A phenylalanine at the very C terminus marks this site on the ORF6C domain-containing protein from an Anaerolineales bacterium. It ends a short, partly acidic tail, which an antibody Fv engages together with the neighbouring helices. None of these antibodies has been made or assayed, and all structures and binding effects are computed.

Target sequence: MDSIEQRLSPRESVTPDQASQISQAVKTVAIALGKQTQRSEFGAVYGELYRKFGITSYKLMPASRFKESMQFLTEWYRSLTGSDEIPF

Starting Fv: VH: EVQLLESGPELVRLGASVKVSCKASGYNFNDGTMYWVKQSHGKSLEWIGYIVVRLDQVSYNQKFKGKATLTVDKSSSTAFMHLNSLTSEDSAVYYCARYGRTYSDGRYKSYWGQGTSVTVSS VL: DIVMTQAAPSVPVTPGESVSISCRSSKSLDPSDPNQSLYWFLQRPGQSPQLLIYRFSNRASGVPDRFSGSGSGTAFTLRISKVEAEDVGVYYCMQKSYFTRTFGGGTKLDVK

Predicted structure:
Amino acid sequence: MDSIEQRLSPRESVTPDQASQISQAVKTVAIALGKQTQRSEFGAVYGELYRKFGITSYKLMPASRFKESMQFLTEWYRSLTGSDEIPF
Amino acid sequence: EVQLLESGPELVRLGASVKVSCKASGYNFNDGTMYWVKQSHGKSLEWIGYIVVRLDQVSYNQKFKGKATLTVDKSSSTAFMHLNSLTSEDSAVYYCARYGRTYSDGRYKSYWGQGTSVTVSS
Amino acid sequence: DIVMTQAAPSVPVTPGESVSISCRSSKSLDPSDPNQSLYWFLQRPGQSPQLLIYRFSNRASGVPDRFSGSGSGTAFTLRISKVEAEDVGVYYCMQKSYFTRTFGGGTKLDVK
Repeated sequence: MDSIEQRLSPRESVTPDQASQISQAVKTVAIALGKQTQRSEFGAVYGELYRKFGITSYKLMPASRFKESMQFLTEWYRSLTGSDEIPF
Repeated sequence: EVQLLESGPELVRLGASVKVSCKASGYNFNDGTMYWVKQSHGKSLEWIGYIVVRLDQVSYNQKFKGKATLTVDKSSSTAFMHLNSLTSEDSAVYYCARYGRTYSDGRYKSYWGQGTSVTVSS
Repeated sequence: DIVMTQAAPSVPVTPGESVSISCRSSKSLDPSDPNQSLYWFLQRPGQSPQLLIYRFSNRASGVPDRFSGSGSGTAFTLRISKVEAEDVGVYYCMQKSYFTRTFGGGTKLDVK
């Protein structure tokens, strides 16, 4: 218990606004993917995000990796649209 | 040549609805995102929302949720914006637009409709 | 929400002179973030807007090199060197941050 507190102290997680933007991006990707697979894909997209960034909740995304996480989701969305233009 | 042709001016009554069309030509309609923009007289531009055509997937400016509905008809390469429950504050010029690189020439540009004037009368 | 402010509603200029149009954002915009961007548009009298600058400093296709965009953080500038008569109109900045887009109030270039 006590040693875990010392290991975790230097890292700062994303702000509530940043967390909201990650969640919106996940939903955007999941809806697009679900249209291809004909099923709900929210769990799959959250799962890939969590595996790539080593987190258990999007609210625990390190602040220093926020932009990288949004880039990951944006590139995924680009792959689903086939468009050079990315709306988010 | 890429063109966006909007429907003509609308004079509508308070509380009614209007549907503005935007016919696209000169590019693959499914490869684009269509943006809608409001310009009130003497005021700046406001984004209403956009629709990713391939996916039929919309996103709205929070201010316009419940006011505007964006749709497409892929077979006619036409985008639509429906405005409900019109008030005098909805009187404006409405543009459809796209920007970015197009399939046909790869250049980064914007293309805009000519604008649709909507006038809400009492 | 991110507010975009163009403090000058109008800027007078004589053809051949250079001019700068300013735009400020209420939150910092990061050019290294591919999901944030700053655009400049021109709306000539009686016309639809047209894109001049995308991603802070890149000129759109067909835009003369006398137009240049600069700035970072919260302060952005469109510079027009050697203004020509065709440059009349209203100039708008617009920010993009992920799902949000906000235009500035516009700056009219008043060519004498």

Numbering is sequential along each chain. At the start, light-chain K96 and F99 rest against that phenylalanine, target F88, while heavy-chain Y50 and V52 cover target P87.

## Trial 1: CDR-H2 and CDR-L3

Heavy-chain D56Y with light-chain Y98M is disfavored by the calculation, so the start remains the running best. Heavy-chain position 56 loses its backbone hydrogen bond to target K35. The methionine keeps target Q21 and M70 but trades F66 for F88, and the Fv shifts. Either swap could be responsible.

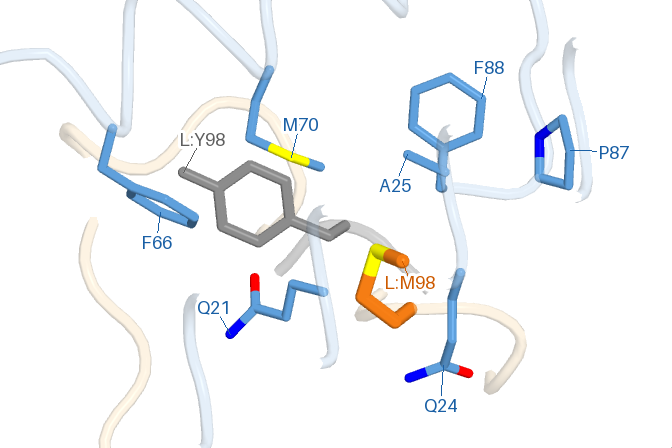
Light-chain Y98M, with the old side chain gray, the new one orange and target residues, including Q21, F66, M70 and F88, blue. In every panel, a dashed line is a polar contact in that particular model; a bond that most other predictions lack is treated as absent in the text.

## Trial 2: CDR-H2

Heavy-chain R54K is predicted to bind more tightly and becomes the running best. The arginine hydrogen-bonds to the backbone of target T81, whereas the lysine only grazes target K35. Elsewhere, light-chain F99 gains a backbone hydrogen bond to target Q21, but heavy-chain framework K74 approaches the like-charged target K35. These mixed changes do not clearly explain the gain.

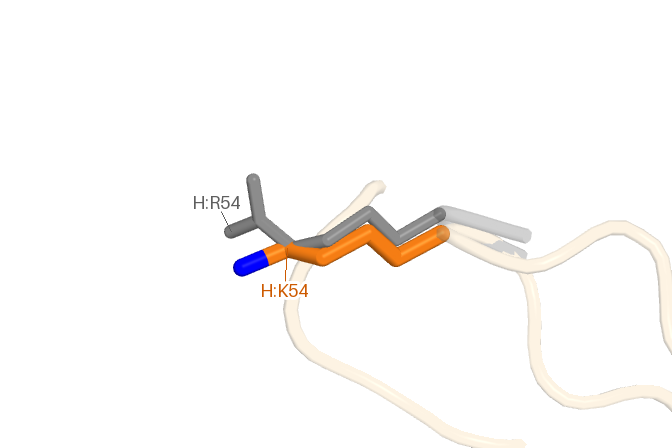
Heavy-chain R54K, with the earlier binder superposed on the new pose and no target residue near enough to draw.

## Trial 3: CDR-H3

With heavy-chain R101K, predicted binding is essentially unchanged, and arginine stays. In the running best it merely brushes target E85, and lysine does the same to target D84. Both keep a positive charge near the acidic tail, which may make them equivalent here.

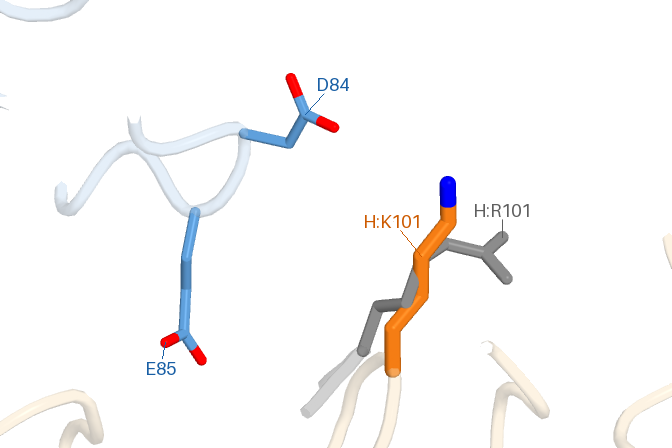
Heavy-chain R101K beside target D84 and E85.

## Trial 4: CDR-H3

Heavy-chain G100H reduces predicted binding and is dropped. The glycine lies just within reach of target E85, while histidine finds no stable partner. Glycine allows backbone conformations and close approaches that other residues do not, so the cost may lie in the shape of the loop.

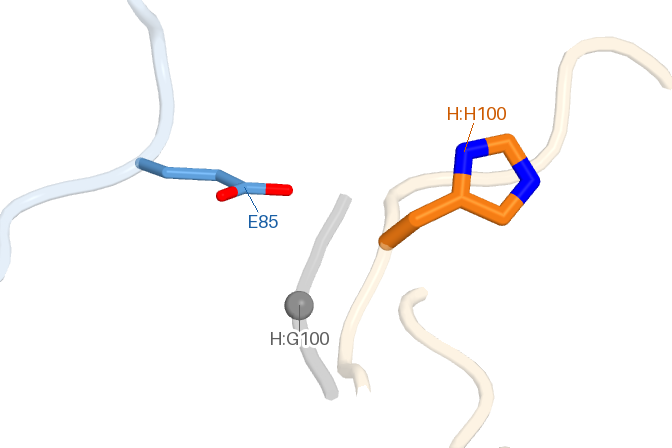
Heavy-chain G100H near target E85, with the earlier binder superposed on the new pose.

## Trial 5: CDR-H3 and CDR-L3

Heavy-chain Y108K with light-chain S97H and Y98I is strongly disfavored by the calculation and is not kept. The first two positions have little contact with the target before or after. The isoleucine retains the tyrosine's partners, target F66 and M70, and adds Q21 and F88. The contacts offer no clear cause for so large a loss.

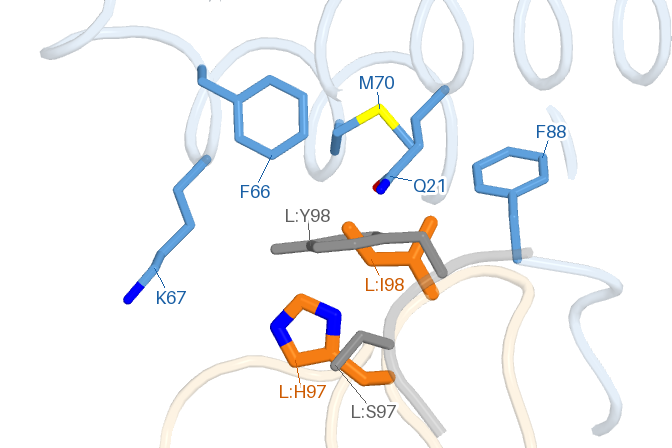
Light-chain Y98I and S97H with target Q21, F66, K67, M70 and F88.

## Trial 6: CDR-H1 and CDR-L1

Heavy-chain T33I with light-chain P34E improves predicted binding, and both swaps are carried forward. Where threonine makes no lasting contact, isoleucine lies against target E85 and P87. The proline only skims target Q71, but glutamate hydrogen-bonds to it, contacts target T74 and forms a salt bridge with target R78, despite the nearby negative charge of target E75. Both the nonpolar cover and the charge pairing plausibly help, though their shares are unknown.

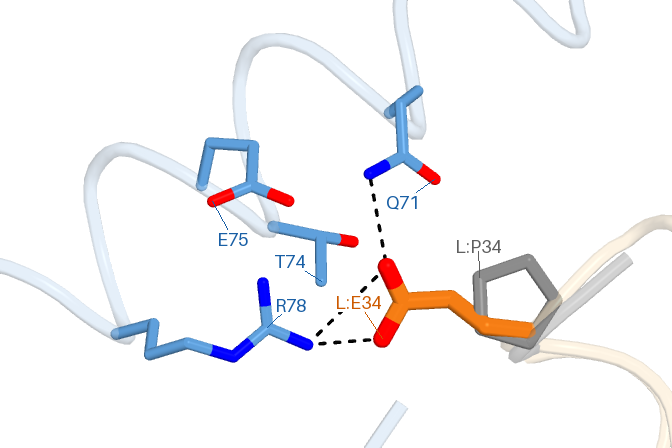
Light-chain P34E with target Q71, T74, E75 and R78.

## Trial 7: CDR-H1, CDR-H2 and CDR-L3

The variant with heavy-chain I33D and K54P and light-chain K96G is predicted to bind far more weakly and is discarded. It cannot be placed reliably on the target, so only the old contacts offer clues. Aspartate would put a negative charge beside target E85, proline could distort CDR-H2, and glycine removes a lysine that lies along target F88 and hydrogen-bonds to its backbone.

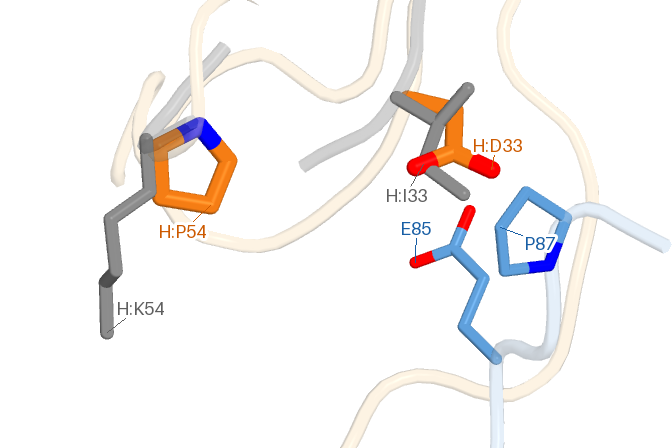
Heavy-chain I33D and K54P near target E85 and P87, with the variant superposed on the earlier design's pose.

## Trial 8: CDR-H3, CDR-L1 and CDR-L3

Heavy-chain Y99F with light-chain D33N and S97Y is favored by the calculation, giving a new running best. Heavy-chain position 99 stays marginal to target E85. Light-chain N33 sits more closely against target K67 than the aspartate does, and light-chain Y97 lightly reaches target D17 and F66 as well as Q21. Light-chain K96 also gains a hydrogen bond to the backbone of target I86. No single swap can be credited.

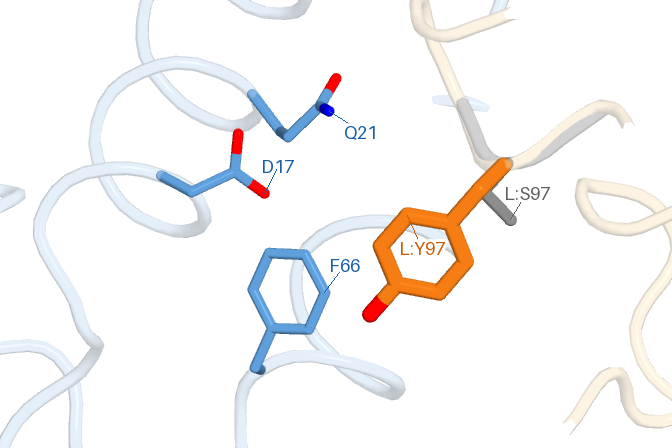
Light-chain S97Y with target D17, Q21 and F66.

## Trial 9: CDR-H3

Heavy-chain G100S and R101K together reduce predicted binding, and neither is kept. Neither original residue holds a steady contact, whereas serine meets target E85 and lysine grazes target D84. The Fv shifts, however, parting heavy-chain V52 from target P87 and light-chain N35 from target F88. The looser hold on the tail's end may outweigh the additions.

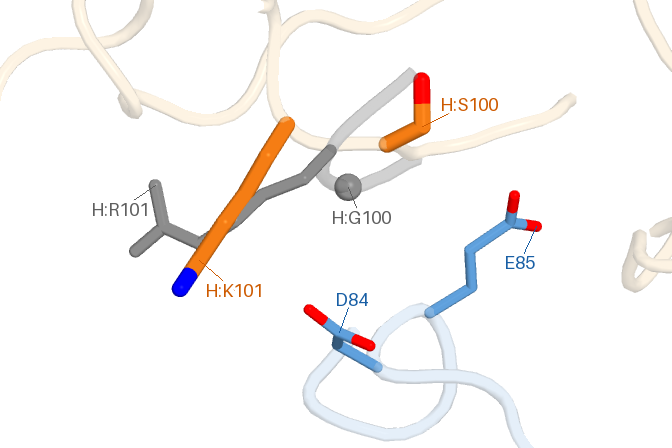
Heavy-chain G100S and R101K near target D84 and E85, with the earlier binder superposed on the new pose.

## Trial 10: CDR-L1 and CDR-L3

Light-chain E34G with Y98F is predicted to bind much more weakly, leaving the running best in place. Glycine gives up the hydrogen bond to target Q71, the contact with T74 and the salt bridge with R78. Phenylalanine keeps the tyrosine's packing against target Q21, F66 and M70. This points to the lost glutamate, although a role for the tyrosine hydroxyl cannot be excluded.

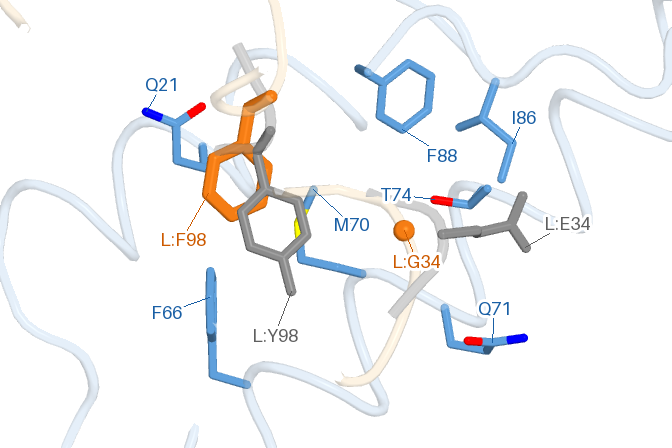
Light-chain Y98F and E34G with target residues including Q21, F66, M70, Q71 and T74.

## Trial 11: CDR-H2

Heavy-chain Y50M leaves predicted binding about the same and is not adopted. Methionine still covers target P87 but lacks the tyrosine's hydrogen bond to its backbone, while other contacts are both gained and lost. Nonpolar contact with the proline may matter more here than that bond.

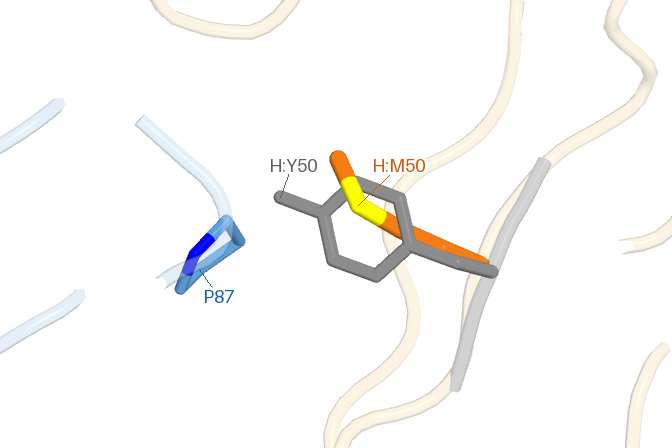
Heavy-chain Y50M at target P87, with the earlier binder superposed on the new pose.

## Trial 12: CDR-H3

Heavy-chain G100S alone is strongly disfavored by the calculation, and glycine is retained. Serine again adds contact with target E85, while heavy-chain V52 again loses target P87 and light-chain N35 loses target F88. This swap could therefore account for the loss in trial 9. Since histidine is also disfavored, the loop probably depends on glycine's small size or backbone freedom.

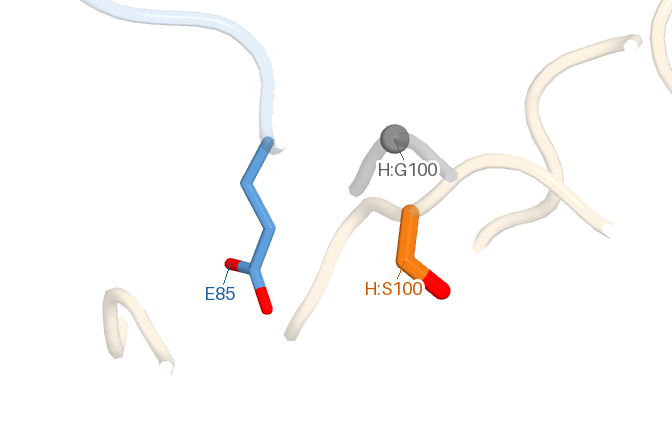
Heavy-chain G100S near target E85, with the earlier binder superposed on the new pose.

## Trial 13: CDR-L3

With light-chain Y98I and F99G, predicted binding is greatly reduced, and the pair is dropped. The phenylalanine spans target Q21, Q24, A25 and F88, linking helix and tail, whereas glycine scarcely reaches the tail. The isoleucine leaves target F66 and M70 for the vacated surface, and the Fv shifts. One aliphatic side chain apparently cannot stand in for both rings.

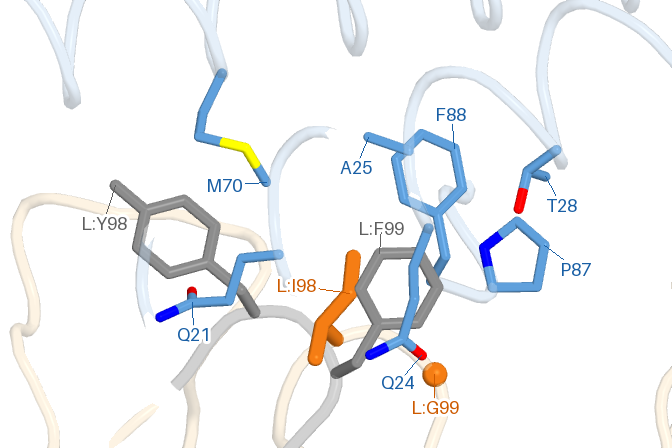
Light-chain Y98I and F99G with target residues including Q21, Q24, A25, M70 and F88.

## Trial 14: CDR-H2, CDR-L1 and CDR-L3

The calculation strongly disfavors heavy-chain K54D with light-chain N33R and Y98L, so the running best stands. The aspartate gains a salt bridge with target K35, and leucine keeps target F66 and M70 but loses Q21. Arginine sits more loosely than asparagine beside target K67, which may repel it. Light-chain D30 loses its salt bridge to that lysine, and light-chain N35 its hydrogen bonds to target T74 and F88. Disruption of CDR-L1 may thus outweigh the gains.

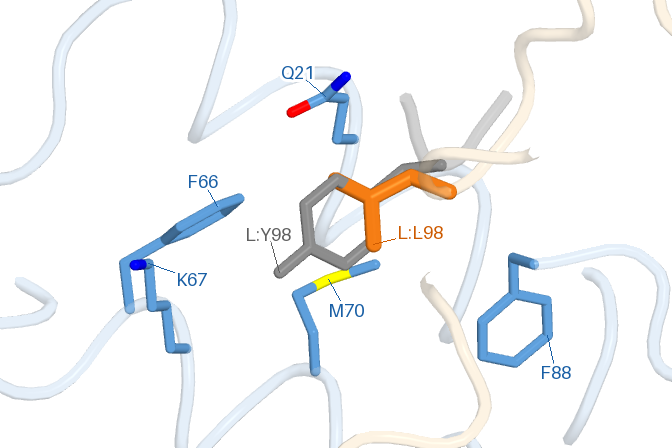
Light-chain Y98L with target Q21, F66, K67, M70 and F88.

## Trial 15: CDR-H2 and CDR-H3

Heavy-chain Q57F with Y108W is predicted to bind more tightly, and both swaps are kept. Phenylalanine forgoes the glutamine's hydrogen bond to target T28 but extends its packing from T28 and I31 to K27. Tryptophan lies against target D84 and E85, where tyrosine has no persistent contact, and heavy-chain R101 forms a salt bridge with target D84. Broader aromatic surfaces may help at either position.

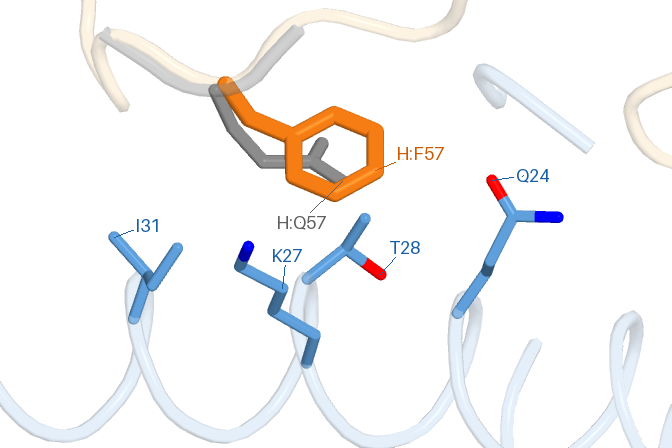
Heavy-chain Q57F with target Q24, K27, T28 and I31.

## The resulting design

The design from trial 15 is the best overall, with a confidently modelled interface and predicted binding far better than the start. It carries heavy-chain T33I, R54K, Q57F, Y99F and Y108W, and light-chain D33N, P34E and S97Y.

Final Fv: VH: EVQLLESGPELVRLGASVKVSCKASGYNFNDGIMYWVKQSHGKSLEWIGYIVVKLDFVSYNQKFKGKATLTVDKSSSTAFMHLNSLTSEDSAVYYCARFGRTYSDGRWKSYWGQGTSVTVSS VL: DIVMTQAAPSVPVTPGESVSISCRSSKSLDPSNENQSLYWFLQRPGQSPQLLIYRFSNRASGVPDRFSGSGSGTAFTLRISKVEAEDVGVYYCMQKYYFTRTFGGGTKLDVK

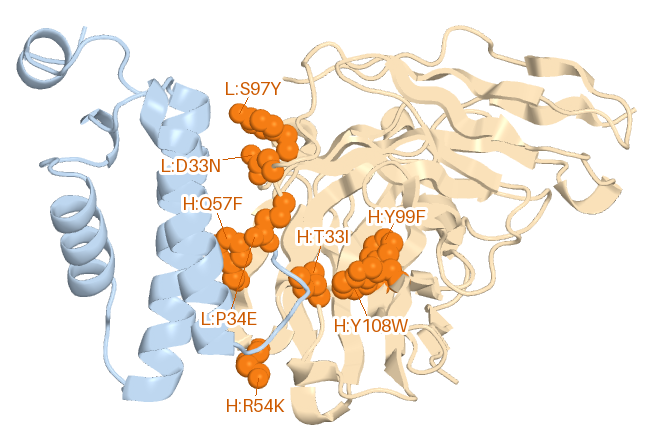
The final complex, with the target pale blue, the binder pale orange and side chains that differ from the start as orange spheres.

The predictions favor enclosing the target's tail. Heavy-chain I33, Y50 and V52 supply nonpolar surface for target P87, with methionine tolerated at position 50. Light-chain N35, K96 and R101 hydrogen-bond to the tail's backbone, while heavy-chain R101 and W108 bring a positive charge and a broad ring to its acidic stretch.

On the helices, they favor aromatic residues at light-chain 98 and 99 and heavy-chain 57, alongside the nonpolar heavy-chain L55. Acidic residues at light-chain 30 and 34 pair with target K67 and R78. Most of these preferences rest on modelled contacts or combined swaps.

The predictions argue against replacing heavy-chain G100. Every variant that replaces light-chain Y98 is also disfavored, though always alongside other swaps. The same caveat applies to avoiding glycine at light-chain 34, 96 or 99, aspartate at heavy-chain 33 and arginine at light-chain 33. Added contacts appear most useful when the hold on target P87 and F88 is preserved.